The antibody Fv in this example covers a stretch of β-strands and their adjoining loops on a bacterial virion structural protein. The surface mixes small and aliphatic side chains with scattered polar and charged ones.

Target: MATNFKNIIAKDVGTQRVAVYTTPAATSTTIIGMNIANLTGSMVDCSVEIGDEASNIGFLVKDMPIAPNSSMKPIGKGEKIVLDATNVLYVTSNQTDSLDVILSIVEIV

Starting Fv: VH: EVQLVESGGGLVQPGGSLRLSCAASGFTFSSYSIHWVRQAPGKGLEWVASINPYTGYTSYADSVKGRFTISADTSKNTAYLQMNSLRAEDTAVYYCARAFLTPEPGKEPGYYLDYWGQGTLVTVSS VL: DIQMTQSPSSLSASVGDRVTITCRASQSIYDNLAWYQQKPGKAPKLLIYSASTLQSGVPSRFSGSRSGTDFTLTISSLQPEDFATYYCQQGYYHSPPYTFGQGTKVEIK

Computed backbone of the complex, before any changes:
């Protein structure tokens, strides 16, 4: 069993859904932190989804407003969210080029 | 080196059954999906089925659902295609292929078949 | 199911010619298109994945591009060894079956 600590940066997330991270095959991933920054001077709605290979997709947050020039953390302090093998973490905004996402993870192989 | 070797092809009558094997070597078997693709004589490629050996998730083309079953035995690094209720239109060379998933950040993931076996011929004929 | 419409079904060209093969998806597959080359009596060989990424060991005369649901394989200067049949395949994770185009046979004049 190997443990890998990684971060992922998705810049300028807009209205087209972005697959921020896909868990590799034969890997279990735990999210240890996630930050989503509103890059604009306007209120921006953010959605975060987790989906699997069978297209079971669920929202962690849906249309969550982020104040101008502010950020949000969709995963609470002490919460652990698992991304099983081949799961995908998606982020979408209601505005073009409006969000930066920083994701911190641990992969267990 | 990555190798995939199909076996189990042959001549079978309509309504019969056949099991194909795909023996894999040179890579971590559970880290890749295995796809079966067939090609009728003189025709194009037709995707048949896939399995994720780690999760056990399977999917099938509509033309074979209910008749074919894909499986994997990770202890033997082998995938199988059980073909039941065979029809003349199932006559083809059957390839197994390794599929890698593109886990690039910011891109929708996709499967791509980077290594293929040599194929095994299945003939369904009276 | 996603249909992949490939054209032309065949073409003849001379060594040194620029050859273009197109493939259209019936709905969005993002960049999730592969191109394969198949020579008679042989298994297919992956040339391009993610619409435009060249597989290791594939000559640089091969390239791929995307415009919406239209995808193009280009051979910049046809060589004698490029005489083969070419297939596109959609590989979008959430949309099995992972269907192929009907193929394009490239013949040398």
């Amino acid at each position: 069993m190997a443990t890998n600590f990684k971060n992922i940066i998705a810049k300028d997330v807009g209205t087209q859904r972005v697959a921020v991270y896909t868990t590799p095959a034969a890997t279990s991933t735990t999210i240890i932190g996630m930050n989503i920054a509103n890059l604009t001077g306007s209120m921006v709605d953010c959605s975060v989804e987790i989906g699997d290979e069978a297209s079971n997709i669920g929202f962690l947050v849906k249309d969550m407003p982020i104040a101008p020039n502010s950020s949000m953390k969709p995963i609470g302090k002490g919460e652990k969210i698992v991304l099983d093998a081949t799961n995908v973490l998606y982020v979408t905004s209601n505005q073009t080029d409006s969000l930066d996402v920083i994701l911190s993870i641990v992969e267990i192989v | 080196e990555v190798q995939l070797v199909e076996s189990g092809g042959g001549l079978v009558q309509p309504g019969g059954s056949l099991r194909l094997s795909c023996a894999a070597s040179g890579f971590t078997f559970s880290s890749y999906s295995i796809h079966w693709v067939r090609q009728a004589p003189g025709k194009g490629l037709e995707w048949v089925a896939s399995i994720n050996p780690y999760t056990g998730y399977t999917s099938y083309a509509d033309s074979v659902k209910g008749r074919f079953t894909i499986s994997a035995d990770t202890s033997k690094n082998t995938a199988y295609l059980q073909m039941n209720s065979l029809r003349a239109e199932d006559t083809a060379v059957y390839y197994c292929a390794r599929a890698f998933l593109t886990p690039e950040p910011g891109k929708e993931p996709g499967y791509y078949l980077d290594y293929w076996g040599q194929g095994t011929l299945v003939t369904v004929s009276s | 199911d996603i249909q992949m419409t490939q054209s032309p079904s065949s073409l003849s060209a001379s060594v040194g010619d620029r050859v273009t093969i197109t493939c259209r998806a019936s709905q969005s597959i993002y960049d999730n298109l592969a191109w394969y080359q198949q020579k008679p009596g042989k298994a297919p060989k992956l040339l391009i994945y993610s619409a435009s990424t060249l597989q290791s060991g594939v000559p640089s005369r091969f390239s791929g591009s995307r415009s919406g649901t239209d995808f193009t394989l280009t051979i910049s200067s046809l060589q004698p060894e490029d005489f083969a049949t070419y297939y596109c395949q959609q590989g979008y994770y959430h949309s099995p079956p992972y269907t192929f185009g009907q193929g394009t046979k490239v013949e040398i004049k």

All structures and effects described here come from computation, with no experimental measurement. Numbering is sequential along each chain; Fv residues are marked VH or VL, and unmarked residues belong to the target. Each step edits the best design so far, called the parent.

Step 1 combines VH Leu101Thr and VH Glu108Leu in CDR-H3, and the prediction is worse binding. VH Leu101 packs against Thr86, whereas the shorter threonine makes no lasting contact. Leucine at VH 108 gives up the salt bridge to Arg17 and rests against Tyr90. Despite a few new contacts elsewhere, VH Tyr111 also lets go of Glu53, and VH Pro109 of Thr22. Either edit could be responsible, and neither is kept.

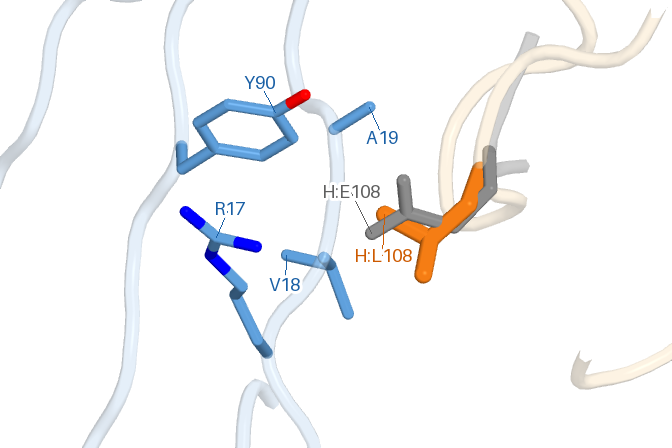
VH Glu108Leu near Arg17, Ala19 and Tyr90, with the old side chain gray, the new one orange and target residues blue. Each close-up shows one of several predicted models, with close polar atoms joined by dashes; the text counts only contacts that most of the models share.

Step 2 makes VH Tyr57Lys and VH Tyr111Leu. Next to the parent, this variant is predicted to bind far worse. In the parent, VH Tyr57 of CDR-H2 lies against Glu53 and Ala54, while VH Tyr111 of CDR-H3 both packs against Glu53 and hydrogen-bonds to it. The variant cannot be placed reliably on the target. Losing two rings around one loop is a plausible cause, and the parent stays.

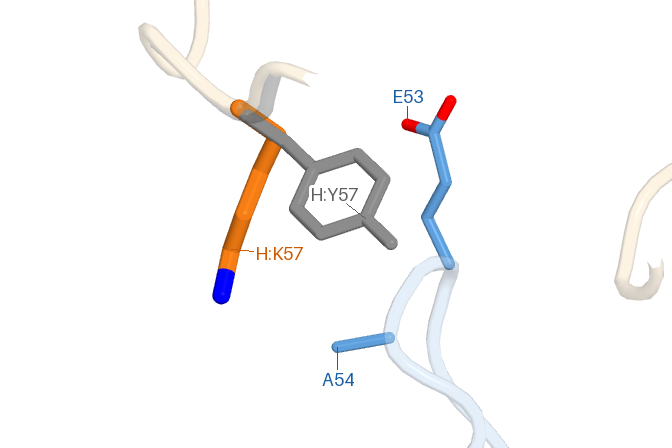
VH Tyr57Lys, laid onto the parent's pose, beside Glu53 and Ala54.

In step 3, the sequence containing VH Thr55Leu and VH Tyr111Asn is expected to bind far more loosely. VH Thr55 only grazes Glu53, and asparagine at VH 111, though polar, lacks the reach and flat face of tyrosine. Again no dependable pose emerges, and the pair is dropped. Suspicion falls on the loss of VH Tyr111, common to steps 2 and 3, although neither isolates it.

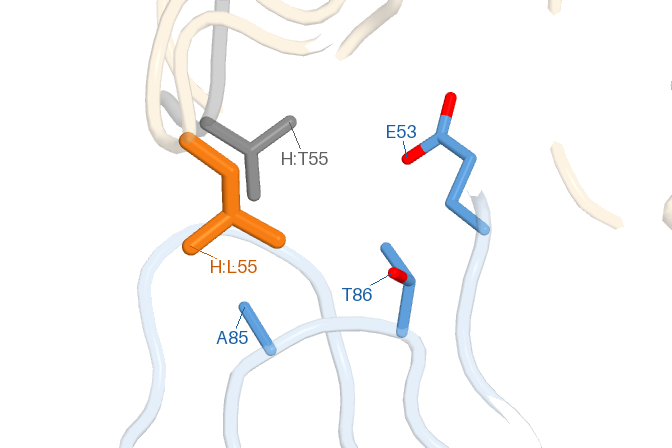
VH Thr55Leu near Glu53, Ala85 and Thr86.

Step 4 tests VH Tyr54Thr, and the computed verdict is no appreciable difference. This CDR-H2 tyrosine rests on Ala26 and Ala85, which threonine does not hold on to. Covering these two small side chains apparently contributes little. The parent is unchanged.

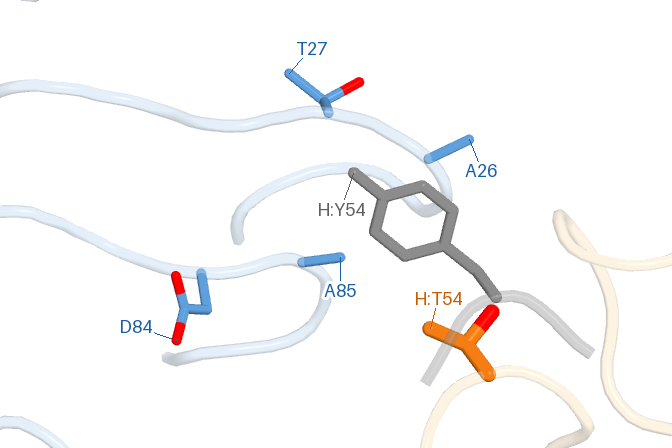
VH Tyr54Thr near Ala26, Thr27, Asp84 and Ala85.

Step 5 tries VH Tyr54Leu, which next to the parent is predicted to bind about equally well. Leucine merely brushes the two alanines that the ring covers. A larger aliphatic group seems to offer no advantage over threonine, and tyrosine remains.

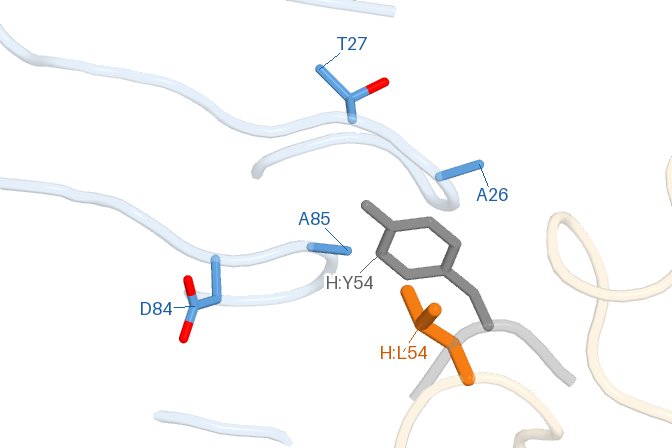
VH Tyr54Leu beside Ala26 and Ala85.

In step 6, the sequence containing VH Glu108Arg is modelled as binding more loosely. The new arginine packs against Arg17 and hydrogen-bonds to its backbone, but two positive charges now stand where there was a salt bridge. Repulsion may unsettle CDR-H3, since VH Leu101 leaves Thr86, VH Pro109 leaves Thr22, and VH Gly106 loses its backbone hydrogen bond with Ala19. The edit is discarded.

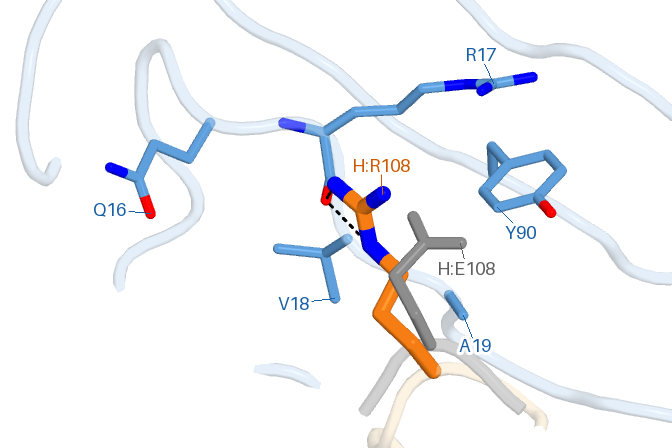
VH Glu108Arg near Arg17, Val18, Ala19 and Tyr90.

Step 7 introduces VH Pro103Thr, and the prediction is far better binding. Both proline and threonine pack against Thr22, so the contacts do not explain the gain. One possibility is that removing the proline ring lets CDR-H3 settle into a more favorable shape. This variant becomes the parent.

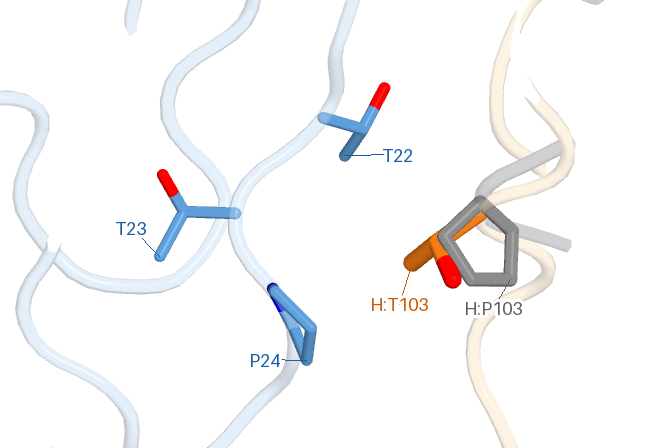
VH Pro103Thr beside Thr22, Thr23 and Pro24.

Step 8 pairs VH Gly106Pro with VL His94Phe. Against the new parent, the variant is predicted to bind worse. Proline preserves the backbone hydrogen bond with Ala19. In CDR-L3, phenylalanine packs against Gly51, Ser55, Val88 and Tyr90 and bonds to Ser55 through its backbone, but it cannot reproduce the histidine's hydrogen bond to Tyr90. VH Pro105 leaves Ile8 and VH Tyr111 leaves Glu53, losses that new hydrogen bonds from VH Thr55 and VL Tyr93 seem not to offset. The two edits cannot be judged separately, and both are dropped.

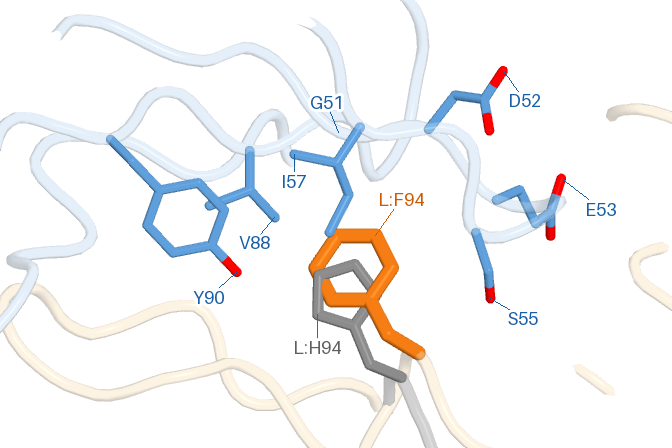
VL His94Phe among Gly51, Ser55, Val88 and Tyr90.

In step 9, the sequence containing VH Pro109Lys is expected to bind more loosely. Proline packs against both Thr22 and Val88, while lysine reaches only Thr22. As in step 8, the contacts of VH Pro105 and VH Tyr111 disappear while VH Thr55 and VL Tyr93 gain hydrogen bonds. A flexible, charged residue probably fits this site less well than a compact ring, and proline is retained.

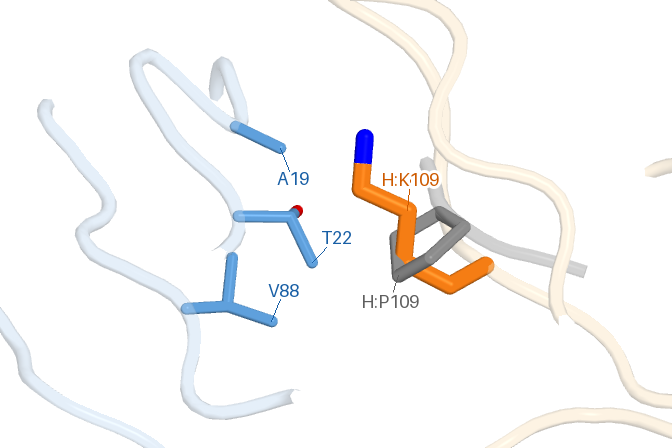
VH Pro109Lys near Ala19, Thr22 and Val88.

Step 10 returns to VH Tyr54Leu, now alongside VH Thr103, and the computed result is again no real difference. Leucine makes no persistent contact with the two alanines or any other target residue, and VL Tyr93 adds a hydrogen bond to Thr86. The parent stands.

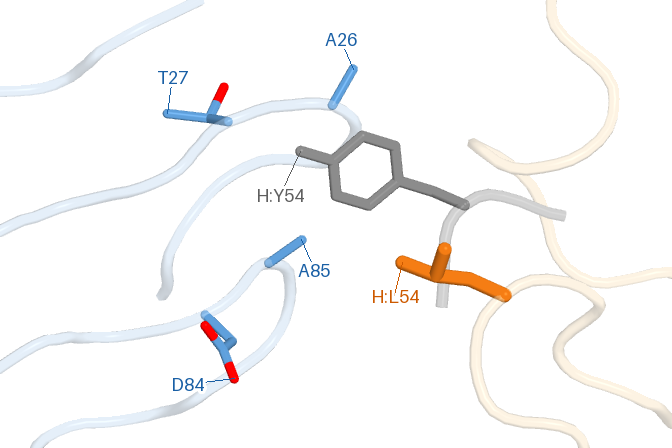
VH Tyr54Leu near Ala26, Thr27, Asp84 and Ala85.

Step 11 makes VH Tyr54Phe, a variant predicted to bind about as well as the parent. The ring still covers Ala26 and Ala85, so the hydroxyl appears dispensable. With nothing gained, the edit is not adopted.

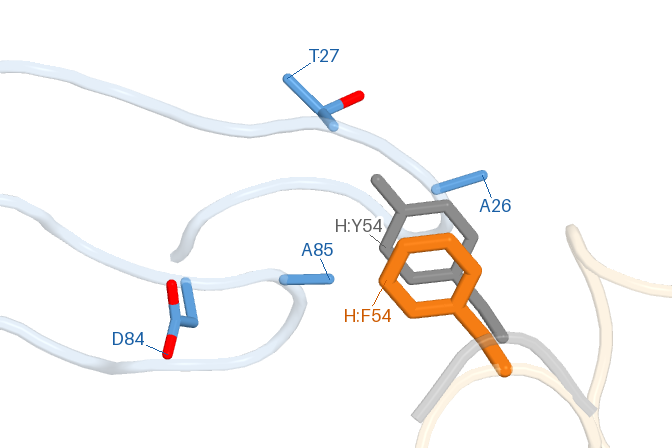
VH Tyr54Phe beside Ala26 and Ala85.

In step 12, the sequence containing VH Glu108Asp is modelled as binding with essentially unchanged tightness. The parent's glutamate forms a salt bridge with Arg17 and a hydrogen bond with Tyr90. Aspartate, one carbon shorter, makes neither and only skims Ala19 and Tyr90. Read with steps 1 and 6, this suggests that negative charge in the neighborhood matters more than the particular salt bridge. Glutamate stays.

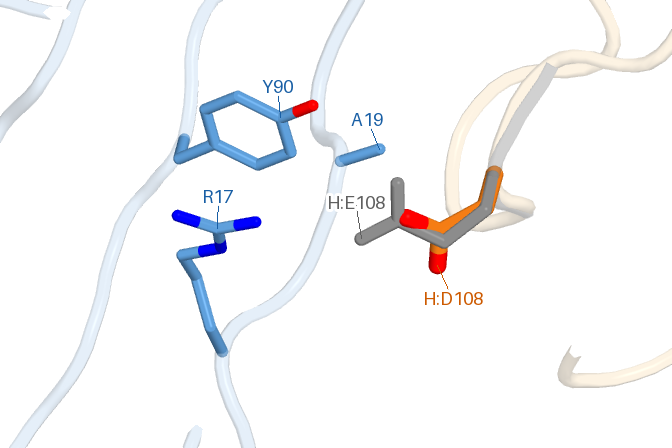
VH Glu108Asp near Arg17, Ala19 and Tyr90.

Step 13 tests VH Pro109Tyr, and the prediction is far worse binding. The proline's fit against Thr22 and Val88 gives way to a complex that cannot be modelled with confidence. Like lysine, tyrosine is larger than proline and frees the backbone, so crowding, a change in loop shape or both may be involved. The edit is set aside.

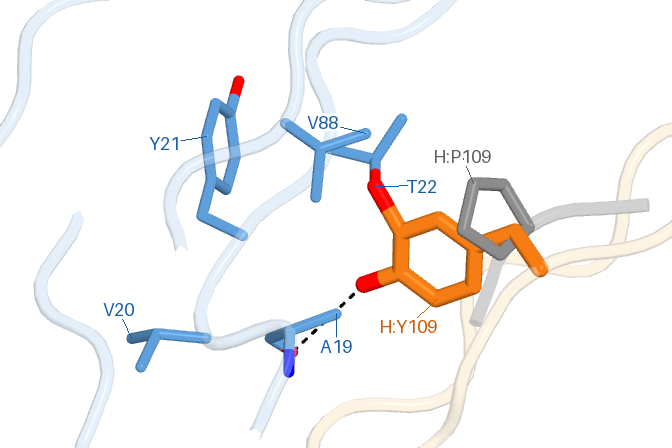
VH Pro109Tyr near Ala19, Val20, Thr22 and Val88.

Step 14 combines VH Ser30Ile and VH Gly106Phe. Next to the parent, the variant is predicted to bind better. In CDR-H1, isoleucine packs against Ala26, which serine hardly reaches. Phenylalanine keeps the glycine's backbone hydrogen bond with Ala19 and adds a ring that lies against Ile8, Ile9, Ala10, Val18 and Val20, while VH Pro105 gives up Ile8. Burying this nonpolar strand surface is a likely source of the gain, though the share of each edit is unknown. Both pass into the new parent.

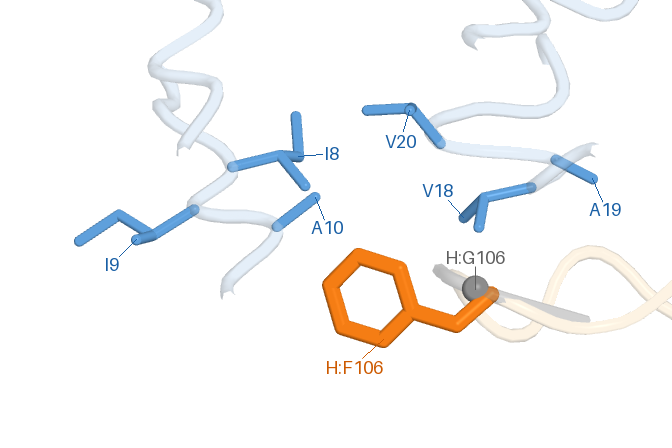
VH Gly106Phe near Ile8, Ile9, Ala10, Val18, Ala19 and Val20.

In step 15, the sequence containing VL His94Arg is expected to bind more tightly. Histidine hydrogen-bonds to Tyr90 and, through its backbone, to Ser55. Arginine keeps a bond to Tyr90, trades the other for one to the backbone of Asp52, and packs against Ser55, Ile57 and Tyr90. VH Thr103 also reaches Pro24, while VH Tyr111 stops packing against Glu53 but retains its hydrogen bond. The new contacts seem to outweigh the nearby positive charge of Arg17, perhaps helped by VH Glu108. The edit is kept.

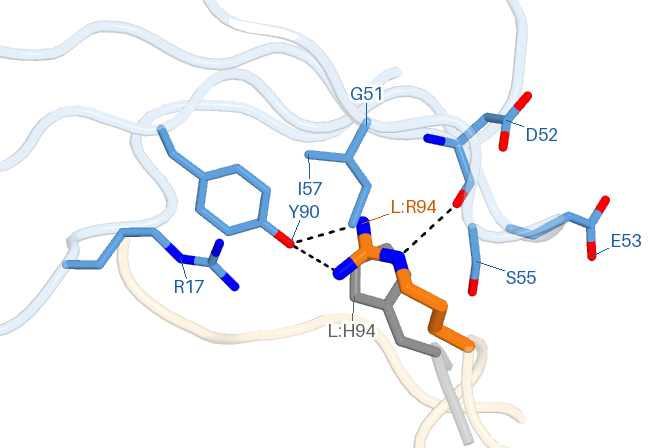
VL His94Arg among Arg17, Asp52, Ser55, Ile57 and Tyr90.

The best design therefore carries VH Ser30Ile, VH Pro103Thr, VH Gly106Phe and VL His94Arg. It has a confidently modelled interface and is predicted to bind far better than the starting Fv.

Final Fv: VH: EVQLVESGGGLVQPGGSLRLSCAASGFTFISYSIHWVRQAPGKGLEWVASINPYTGYTSYADSVKGRFTISADTSKNTAYLQMNSLRAEDTAVYYCARAFLTTEPFKEPGYYLDYWGQGTLVTVSS VL: DIQMTQSPSSLSASVGDRVTITCRASQSIYDNLAWYQQKPGKAPKLLIYSASTLQSGVPSRFSGSRSGTDFTLTISSLQPEDFATYYCQQGYYRSPPYTFGQGTKVEIK

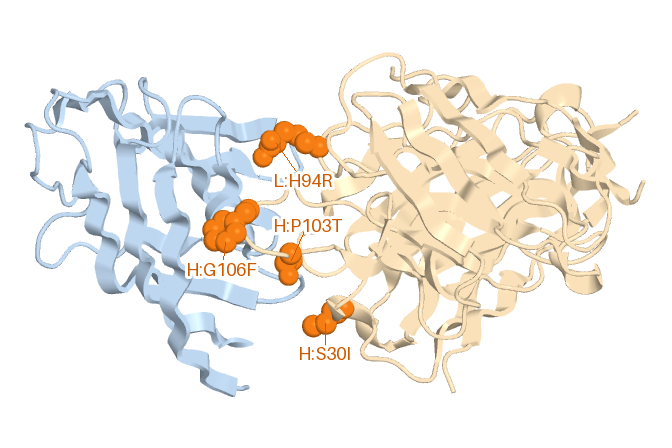
The final complex, with the target pale blue, the Fv pale orange and the side chains that differ from the start as orange spheres.

For this target, the predictions favor a CDR-H3 that fits closely against the strands. Threonine at VH 103 gives the clearest single gain, and proline suits VH 109, over Thr22 and Val88. An aromatic ring at VH 106 covers the patch around Ile8 and Val20, and is favored together with isoleucine at VH 30. Near Arg17, the preference is for an acidic residue at VH 108, while near Tyr90 it is for a long hydrogen-bond donor, arginine, at VL 94.

Around Glu53, the favored designs retain VH Tyr57 and VH Tyr111, along with VH Asn52 and VL Tyr93, which are never varied. VH 54 tolerates every replacement tried and gains from none. The predictions argue against arginine at VH 108, long or bulky replacements for VH Pro109, and combinations of edits that strip the tyrosines from around Glu53.